# Residue notes: a minibinder against the helical face of a putative cellulose-binding protein

The target is a putative cellulose-binding protein from Thermomicrobium, and the sequence used may be only one domain of it. Its binding site poses a mixed chemical problem. The surface is entirely helical, with a greasy stretch of leucines, valines and one exposed tryptophan, but arginines, a histidine and a few small polar residues are threaded through it. A binder has to bury the nonpolar part without leaving its own charges in bad company. The structures here, and every effect on binding, came from a structure prediction model; they are plausible guesses, and nothing was measured.

Target sequence: MLLSEAIVRRMEKVAQLSCQVRELWAVSSELVAAHRAALARFAQGEQAIAARRETVEAEGDQARALRETVRQQTEQLRATVEEHARPIAE

Starting minibinder, 92 residues: DKLRELRRADRRLYRKRDRVKDRFEEADPDDLEDAVEDILDFFRERIDLFEGWIDFLESQPPSEDVQEDIELYRALVRLFKRMIDKIEDLLD

A model of the two together, with the target as the first chain:
């Protein structure tokens, strides 16, 4: 009798624990969905910032290339002017 | 970088999630309480992660969106603490 009562009480505790924890696990999964939505907003924001940074970097690269082209053309012009102004000696 | 650490922690918990659930679902009566203790530890790790996100968001420029996310994570921490308390009462 005492042993059978202990067995029944153990089975009731196991059933209650299993049932209640299963429900709480399901709730926790739904709550994490809200967290995942916040994570998606952060990822979208970081993608937008990274895309803008790449655009700014590409524009900077174009400006740098243009400055170098102008520098080279100016040096060529300077050399041409110097050649025409230099007396023929030698 | 704090955001990178938080994302790494979130991925680790996501991978751990299935193992914790499977141990609980597959536990026989003699192992059930140990499997439930794993669930409690997993919920505590979730709280730690949510508190890390709050710290990160408090370091960001204030905005309505940032404040809404802070309030979301605070609510999540409170709800997970309640679930832990309820499970601990069941184990008692």
């Amino acid at each position: 009798m005492l042993l059978s009562e202990a067995i029944v009480r153990r089975m009731e505790k196991v059933a209650q624990l299993s049932c209640q924890v299963r429900e709480l696990w399901a709730v926790s999964s739904e709550l994490v969905a809200a967290h995942r939505a916040a994570l998606a907003r952060f990822a979208q924001g970081e993608q937008a910032i990274a895309a803008r940074r790449e655009t700014v970097e590409a524009e900077g690269d174009q400006a740098r290339a243009l400055r170098e082209t102008v520098r080279q053309q100016t040096e060529q012009l300077r050399a041409t002017v110097e050649e025409h102004a230099r007396p023929i000696a030698e | 970088d704090k955001l990178r650490e938080l994302r790494r922690a979130d991925r680790r918990l996501y991978r751990k999630r299935d193992r914790v659930k499977d141990r609980f679902e597959e536990a026989d009566p003699d192992d059930l309480e140990d499997a439930v203790e794993d669930i409690l530890d997993f919920f505590r790790e979730r709280i730690d992660l949510f508190e890390g996100w709050i710290d990160f968001l408090e370091s960001q420029p204030p905005s309505e969106d940032v404040q809404e996310d802070i309030e979301l994570y605070r609510a999540l921490v409170r709800l997970f603490k309640r679930m832990i308390d309820k499970i601990e009462d069941l184990l008692d």

The binder is a three-helix bundle. In the starting model, helix 1 ran past target W25, R22 and E46, helix 2 covered target V14, L17, W25 and H35, and helix 3 lay along target L17, L24, S28 and L31. Each candidate below was built on the incumbent, meaning the best design up to that point.

1. Candidate 1 combined L57Y on helix 2 with M83L on helix 3. L57 had only grazed target F42, while M83 packed against target L24, V27 and S28. The L57Y, M83L variant was predicted to bind the target better, and it became the incumbent. Y57 now packed on target F42, and L83 kept all three of M83's contacts. The larger aromatic at 57 may have helped, but the two replacements were never separated.

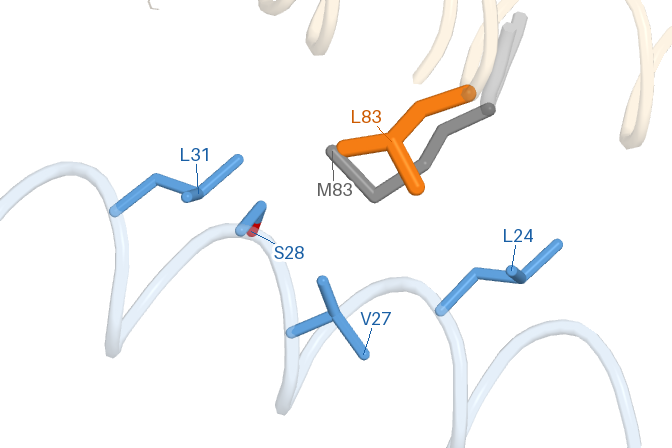
M83L beside target L24, V27, S28 and L31, with the old side chain in gray, the new one in orange and the target's residues in blue. In every panel, a dashed line is a polar contact in that particular model; the description keeps to bonds found in a majority of the models.

2. Candidate 2 carried R7L on helix 1 and F50W on helix 2. R7 had formed a salt bridge with target E46, and F50 had packed on target H35. For R7L with F50W, predicted binding deteriorated sharply versus the incumbent, which was kept. The model did not settle on a trustworthy pose, so no new contacts can be read. R7L gave up a charge that had faced an acid, but the share of either replacement is unknown.

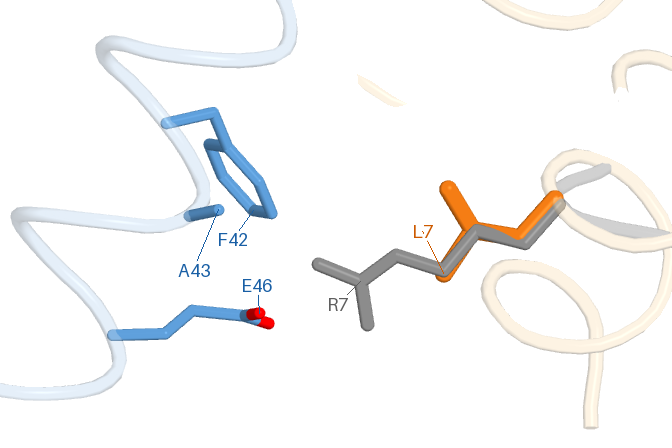
R7L laid onto the earlier design's pose, near target F42, A43 and E46.

3. Candidate 3 was R17E on helix 1. R17 had packed on target W25 and hydrogen-bonded to target S29. Binding of this binder to the target, given R17E, was predicted to rise, and the replacement was carried forward. E17 still packed on W25 but no longer bonded to S29, so the contacts alone do not explain the gain. One inference is that an acid sits more comfortably than an arginine on a target face rich in arginines.

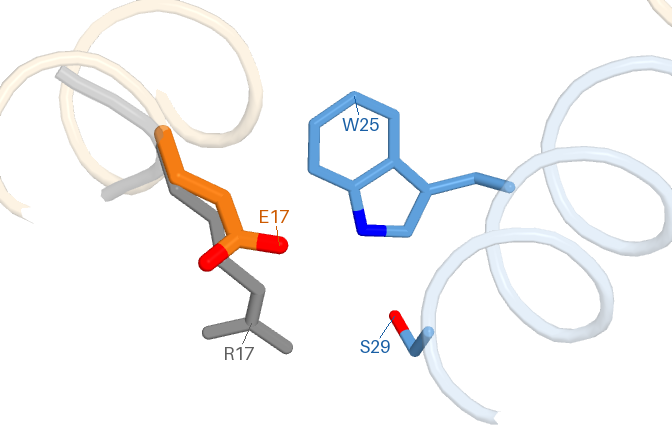
R17E next to target W25 and S29.

4. Candidate 4 paired L49M on helix 2 with L91K on helix 3. L49 had skimmed target H35, and L91 had packed on target L17. When L49M and L91K were modeled together, the predicted stability of the complex was essentially unaffected, and the incumbent stayed. M49 packed on H35, whereas K91 had no steady contact with the target. A gain at one position may have offset a loss at the other, but the pair cannot show this.

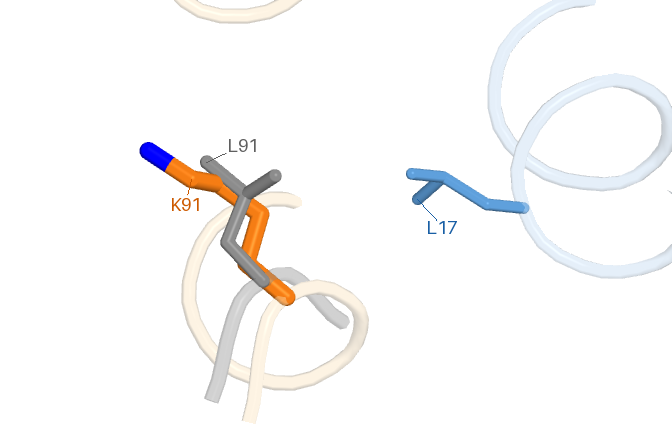
L91K near target L17.

5. Candidate 5 joined F24M on helix 1 to L72Q on helix 3. F24 had packed on target S18, V21 and R22; L72 had only brushed target A34 and A38. The F24M, L72Q variant was predicted to bind the target far worse and was dropped. M24 held V21 and R22 and reached W25, but lost S18, while Q72 touched nothing steadily. Losing an aromatic ring and adding a polar group near alanines could both have hurt; the blame cannot be divided.

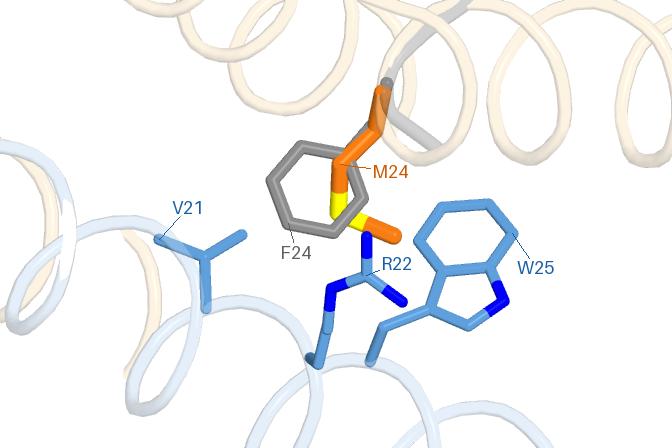
F24M near target V21, R22 and W25, with the old binder laid onto the new pose.

6. Candidate 6 was F80M on helix 3, where F80 had packed on target S28 and L31. With F80M, binding was predicted to hold steady versus the incumbent, which remained in place. M80 traded L31 for target L24 and V27 while keeping S28. Methionine is also large and nonpolar, which probably let it serve on this greasy stretch.

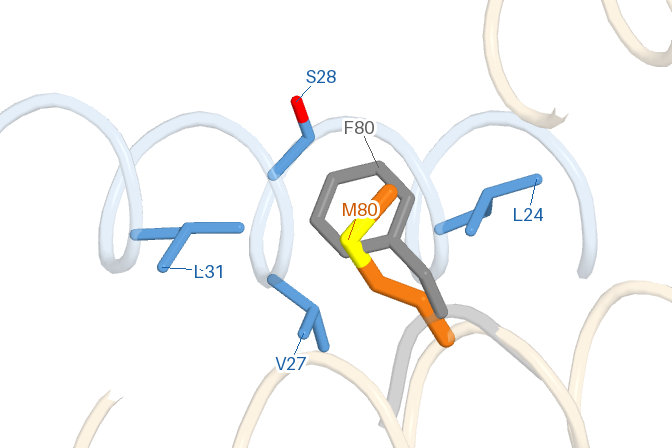
F80M near target L24, V27, S28 and L31, with the old binder laid onto the new pose.

7. Candidate 7 was L32P, close to the start of helix 2. L32 had packed on target V14, L17 and S18. Predicted binding of this binder to the target, given L32P, dropped, and the replacement was not kept. P32 touched only V14. Proline's smaller side chain likely filled less of the nonpolar pocket that leucine had occupied.

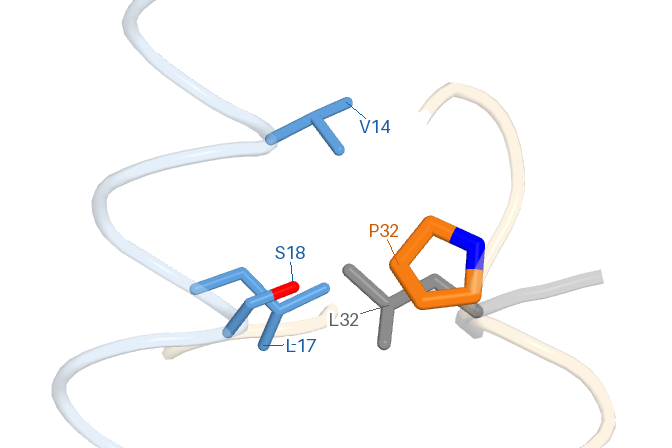
L32P beside target V14, L17 and S18.

8. Candidate 8 put V20F on helix 1 together with W53Q on helix 2. V20 had packed on target W25, and W53 on target H35 and L39. When V20F and W53Q were modeled, the complex with the target was predicted to be destabilized, so the incumbent stood. F20 still packed on W25, but Q53 hardly met L39 and lost H35. Swapping a broad aromatic for a polar amide is a plausible cause, though V20F was not tested apart from it.

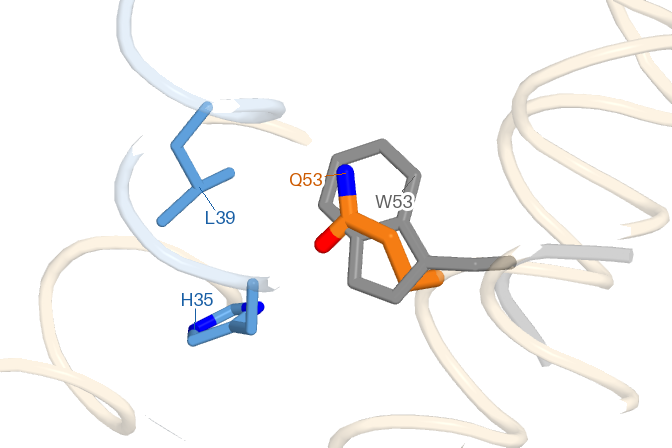
W53Q near target H35 and L39.

9. Candidate 9 was D30E near the start of helix 2, where D30 had formed a salt bridge with target R10. The D30E variant was predicted to bind the target about as well, and the incumbent was retained. E30 made no steady contact with the target. Its negative charge was preserved, however, which may be why losing the modelled salt bridge cost so little.

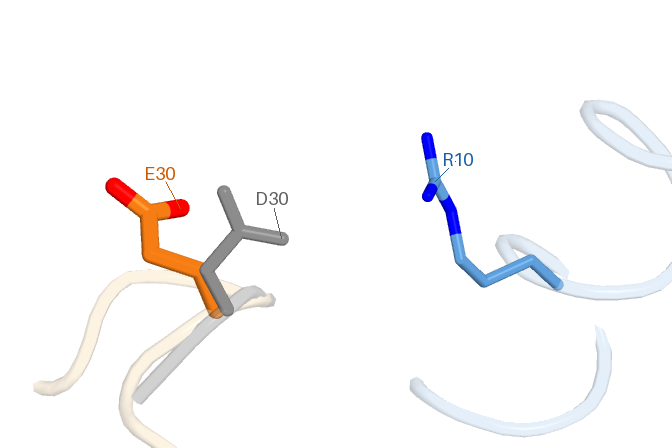
D30E near target R10.

10. Candidate 10 was R46W on helix 2. R46 had packed on target V32, but its positive charge lay close to that of target R36. For R46W, predicted binding improved over the incumbent, and the design took its place. W46 packed on both V32 and target H35. The likely reason is that an uncharged aromatic suits this patch better than a second positive charge beside R36.

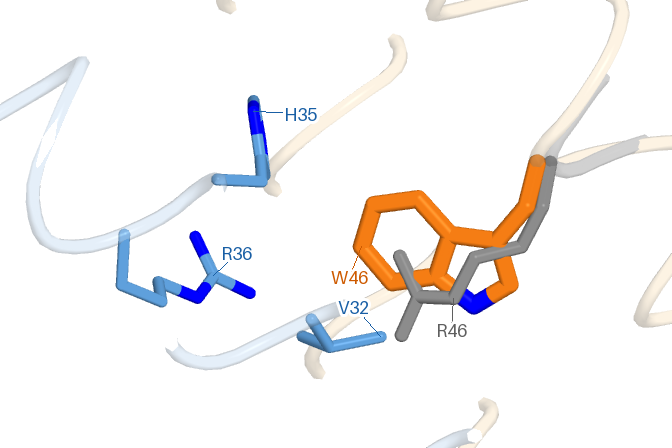
R46W near target V32, H35 and R36.

11. Candidate 11 was Y14F on helix 1, where Y14 had packed on target R36. Binding of this binder to the target, given Y14F, was predicted to stay level, and the incumbent did not change. F14 packed on R36 and also on target V32 and L39. The ring seems to matter more here than the hydroxyl, which had made no modelled hydrogen bond to the target.

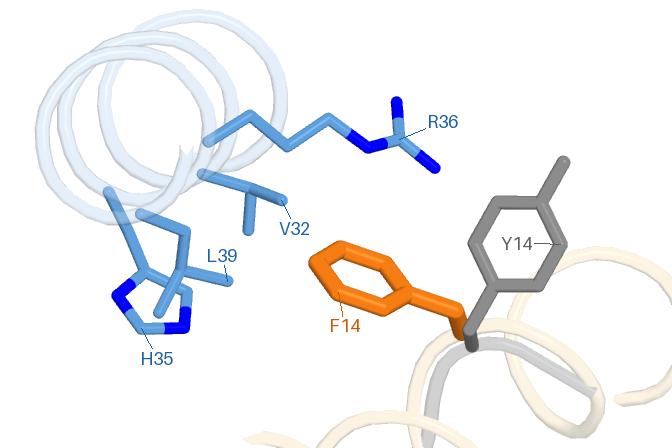
Y14F near target V32, H35, R36 and L39.

12. Candidate 12 was F43K on helix 2, where F43 had packed on target W25 and S28. When F43K was modeled, the complex with the target was predicted to be destabilized, and the replacement was discarded. K43 still lay against W25 and gained a hydrogen bond to S28. That bond apparently did not repay the loss of an aromatic side chain next to the tryptophan.

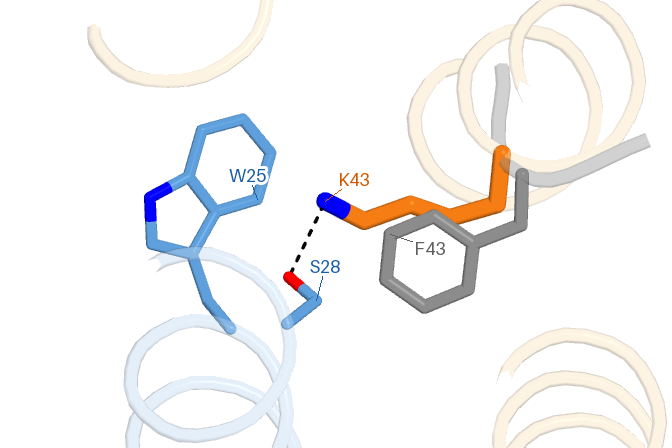
F43K near target W25 and S28.

13. Candidate 13 was L90R on helix 3, where L90 had packed on target L17 and Q20. The L90R variant was predicted to bind the target worse, leaving the incumbent in place. R90 packed on Q20 and hydrogen-bonded to it but lost L17. A charged side chain was probably a poor substitute for leucine beside another leucine.

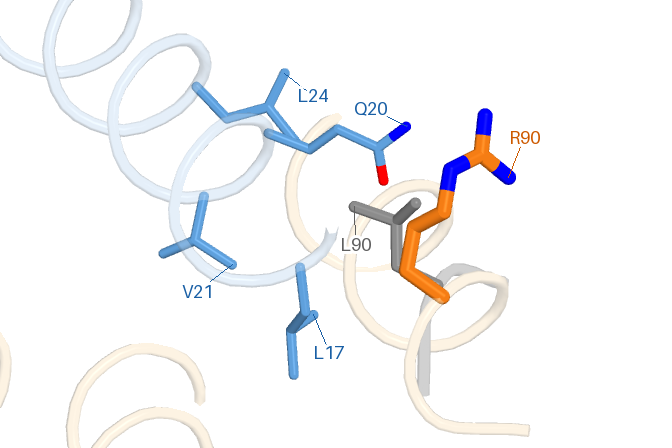
L90R near target L17, Q20, V21 and L24.

14. Candidate 14 was Y73H on helix 3, where Y73 had both packed on and hydrogen-bonded to target H35. With Y73H, binding was predicted to hold steady versus the incumbent, which was kept. H73 preserved the hydrogen bond but not the packing. Keeping a polar aromatic side chain may have been enough.

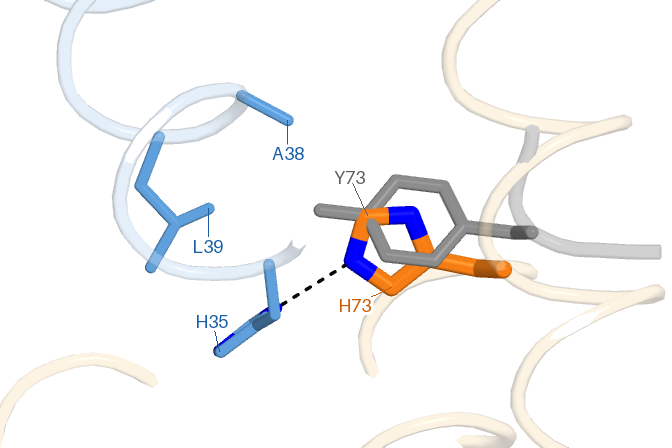
Y73H near target H35, A38 and L39.

15. Candidate 15 repeated Y73H and added L49Q on helix 2. In the incumbent, Y73 packed on and hydrogen-bonded to target H35, which L49 only grazed. Predicted binding, given L49Q and Y73H, again stayed level, and neither was carried forward. H73 kept its hydrogen bond, and Q49 had no steady contact. Set against candidate 14, this suggests that L49Q adds little, as might be expected at the interface's edge.

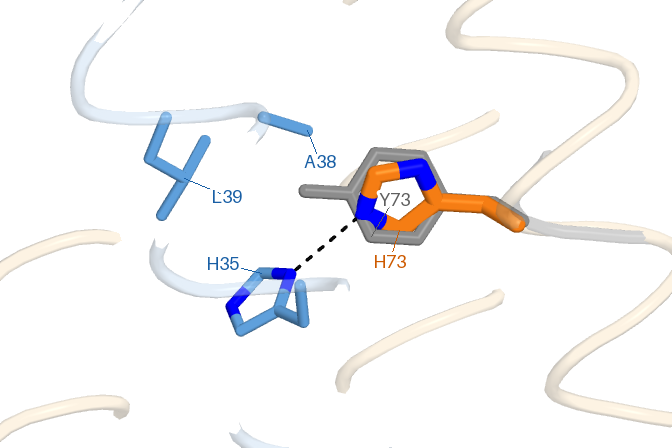
Y73H, from the design that also carries L49Q, near target H35, A38 and L39.

16. Candidate 16 combined I39A and F42H on helix 2. Both I39 and the binder's F42 had packed on target W25. When I39A and F42H were modeled, the complex was predicted to be strongly destabilized, and the incumbent held. A39 still touched W25, but H42 lost it. Less nonpolar bulk around the tryptophan is the probable cause, with the two contributions unresolved.

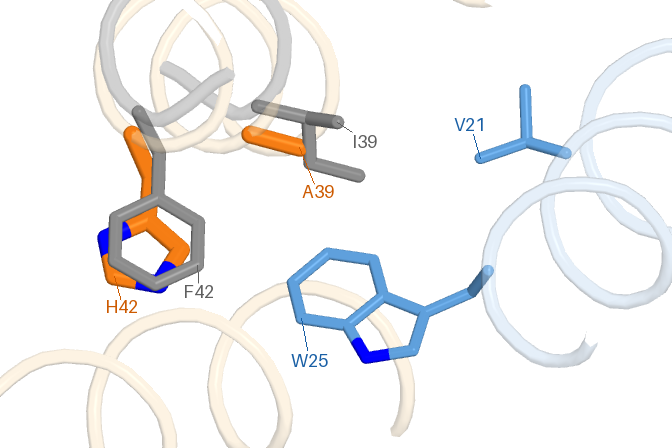
I39A and F42H near target V21 and W25.

17. Candidate 17 was D10Q on helix 1. D10 had hydrogen-bonded to target H35 and formed a salt bridge with target R36. The D10Q variant was predicted to bind the target worse and was set aside. Q10 kept the hydrogen bond and packed on H35, but being neutral it could not pair with R36's charge, which likely explains the loss.

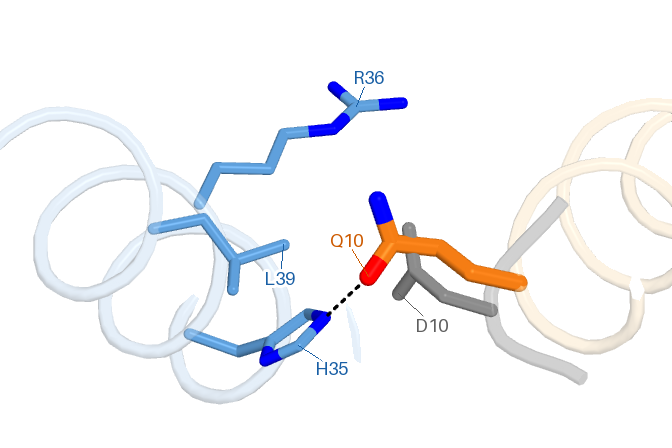
D10Q near target H35, R36 and L39.

18. Candidate 18 was L90H on helix 3, again at the leucine that had packed on target L17 and Q20. For L90H, predicted binding deteriorated versus the incumbent, which stayed. H90 packed on target Q16 and Q20 but not on L17. As with L90R, a more polar side chain seems to have suited the spot less well.

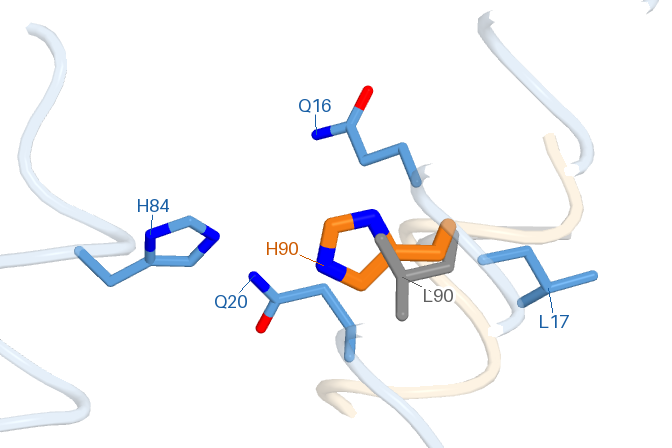
L90H near target Q16, L17, Q20 and H84, with the old binder laid onto the new pose.

19. Candidate 19 was L76R on helix 3, where L76 had packed on target L31 and H35. Predicted binding of this binder to the target, given L76R, dropped, and the replacement was rejected. R76 still packed on H35 but lost L31, probably because a charged side chain is a weak partner for leucine.

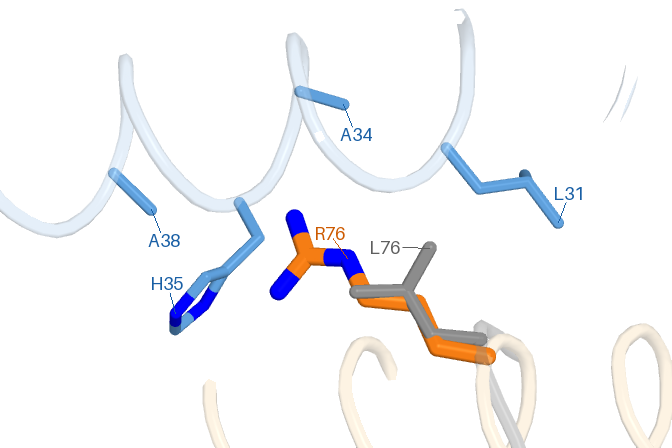
L76R near target L31, A34, H35 and A38.

The overall best was therefore the design from candidate 10, which carried L57Y, M83L, R17E and R46W. It was predicted to bind far better than the starting minibinder.

Final design: DKLRELRRADRRLYRKEDRVKDRFEEADPDDLEDAVEDILDFFREWIDLFEGWIDFYESQPPSEDVQEDIELYRALVRLFKRLIDKIEDLLD

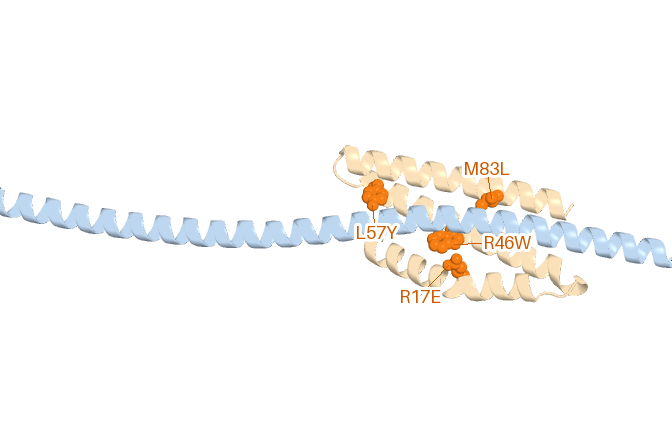
The whole final complex, with the target in pale blue, the binder in pale orange and the side chains that differ from the start as orange spheres.

What this target wants from a binder, as far as the predictions go, is nonpolar bulk along its greasy stretch and carefully placed charge around it. Binder positions 32, 76 and 90 favored leucine over the proline, arginine or histidine tried there, and position 43 favored phenylalanine over lysine. Around target W25, the predictions also favored keeping I39 and F42 as a pair. Position 80 accepted either phenylalanine or methionine.

Near target V32, H35 and R36, tryptophan at 46 was favored over arginine. Position 14 tolerated tyrosine or phenylalanine, and position 73 tyrosine or histidine. On charge, the predictions favored an acid at 10 and at 17, and either acid at 30.

The things to avoid were polar or charged side chains against the target's leucines, and a positive charge beside R36. Some lessons stay open because replacements came together: keeping R7 with F50, F24 with L72, and V20 with W53 was favored, but which member of each pair matters is unknown. The same doubt covers the gain from L57Y with M83L, and the level result for L49M with L91K.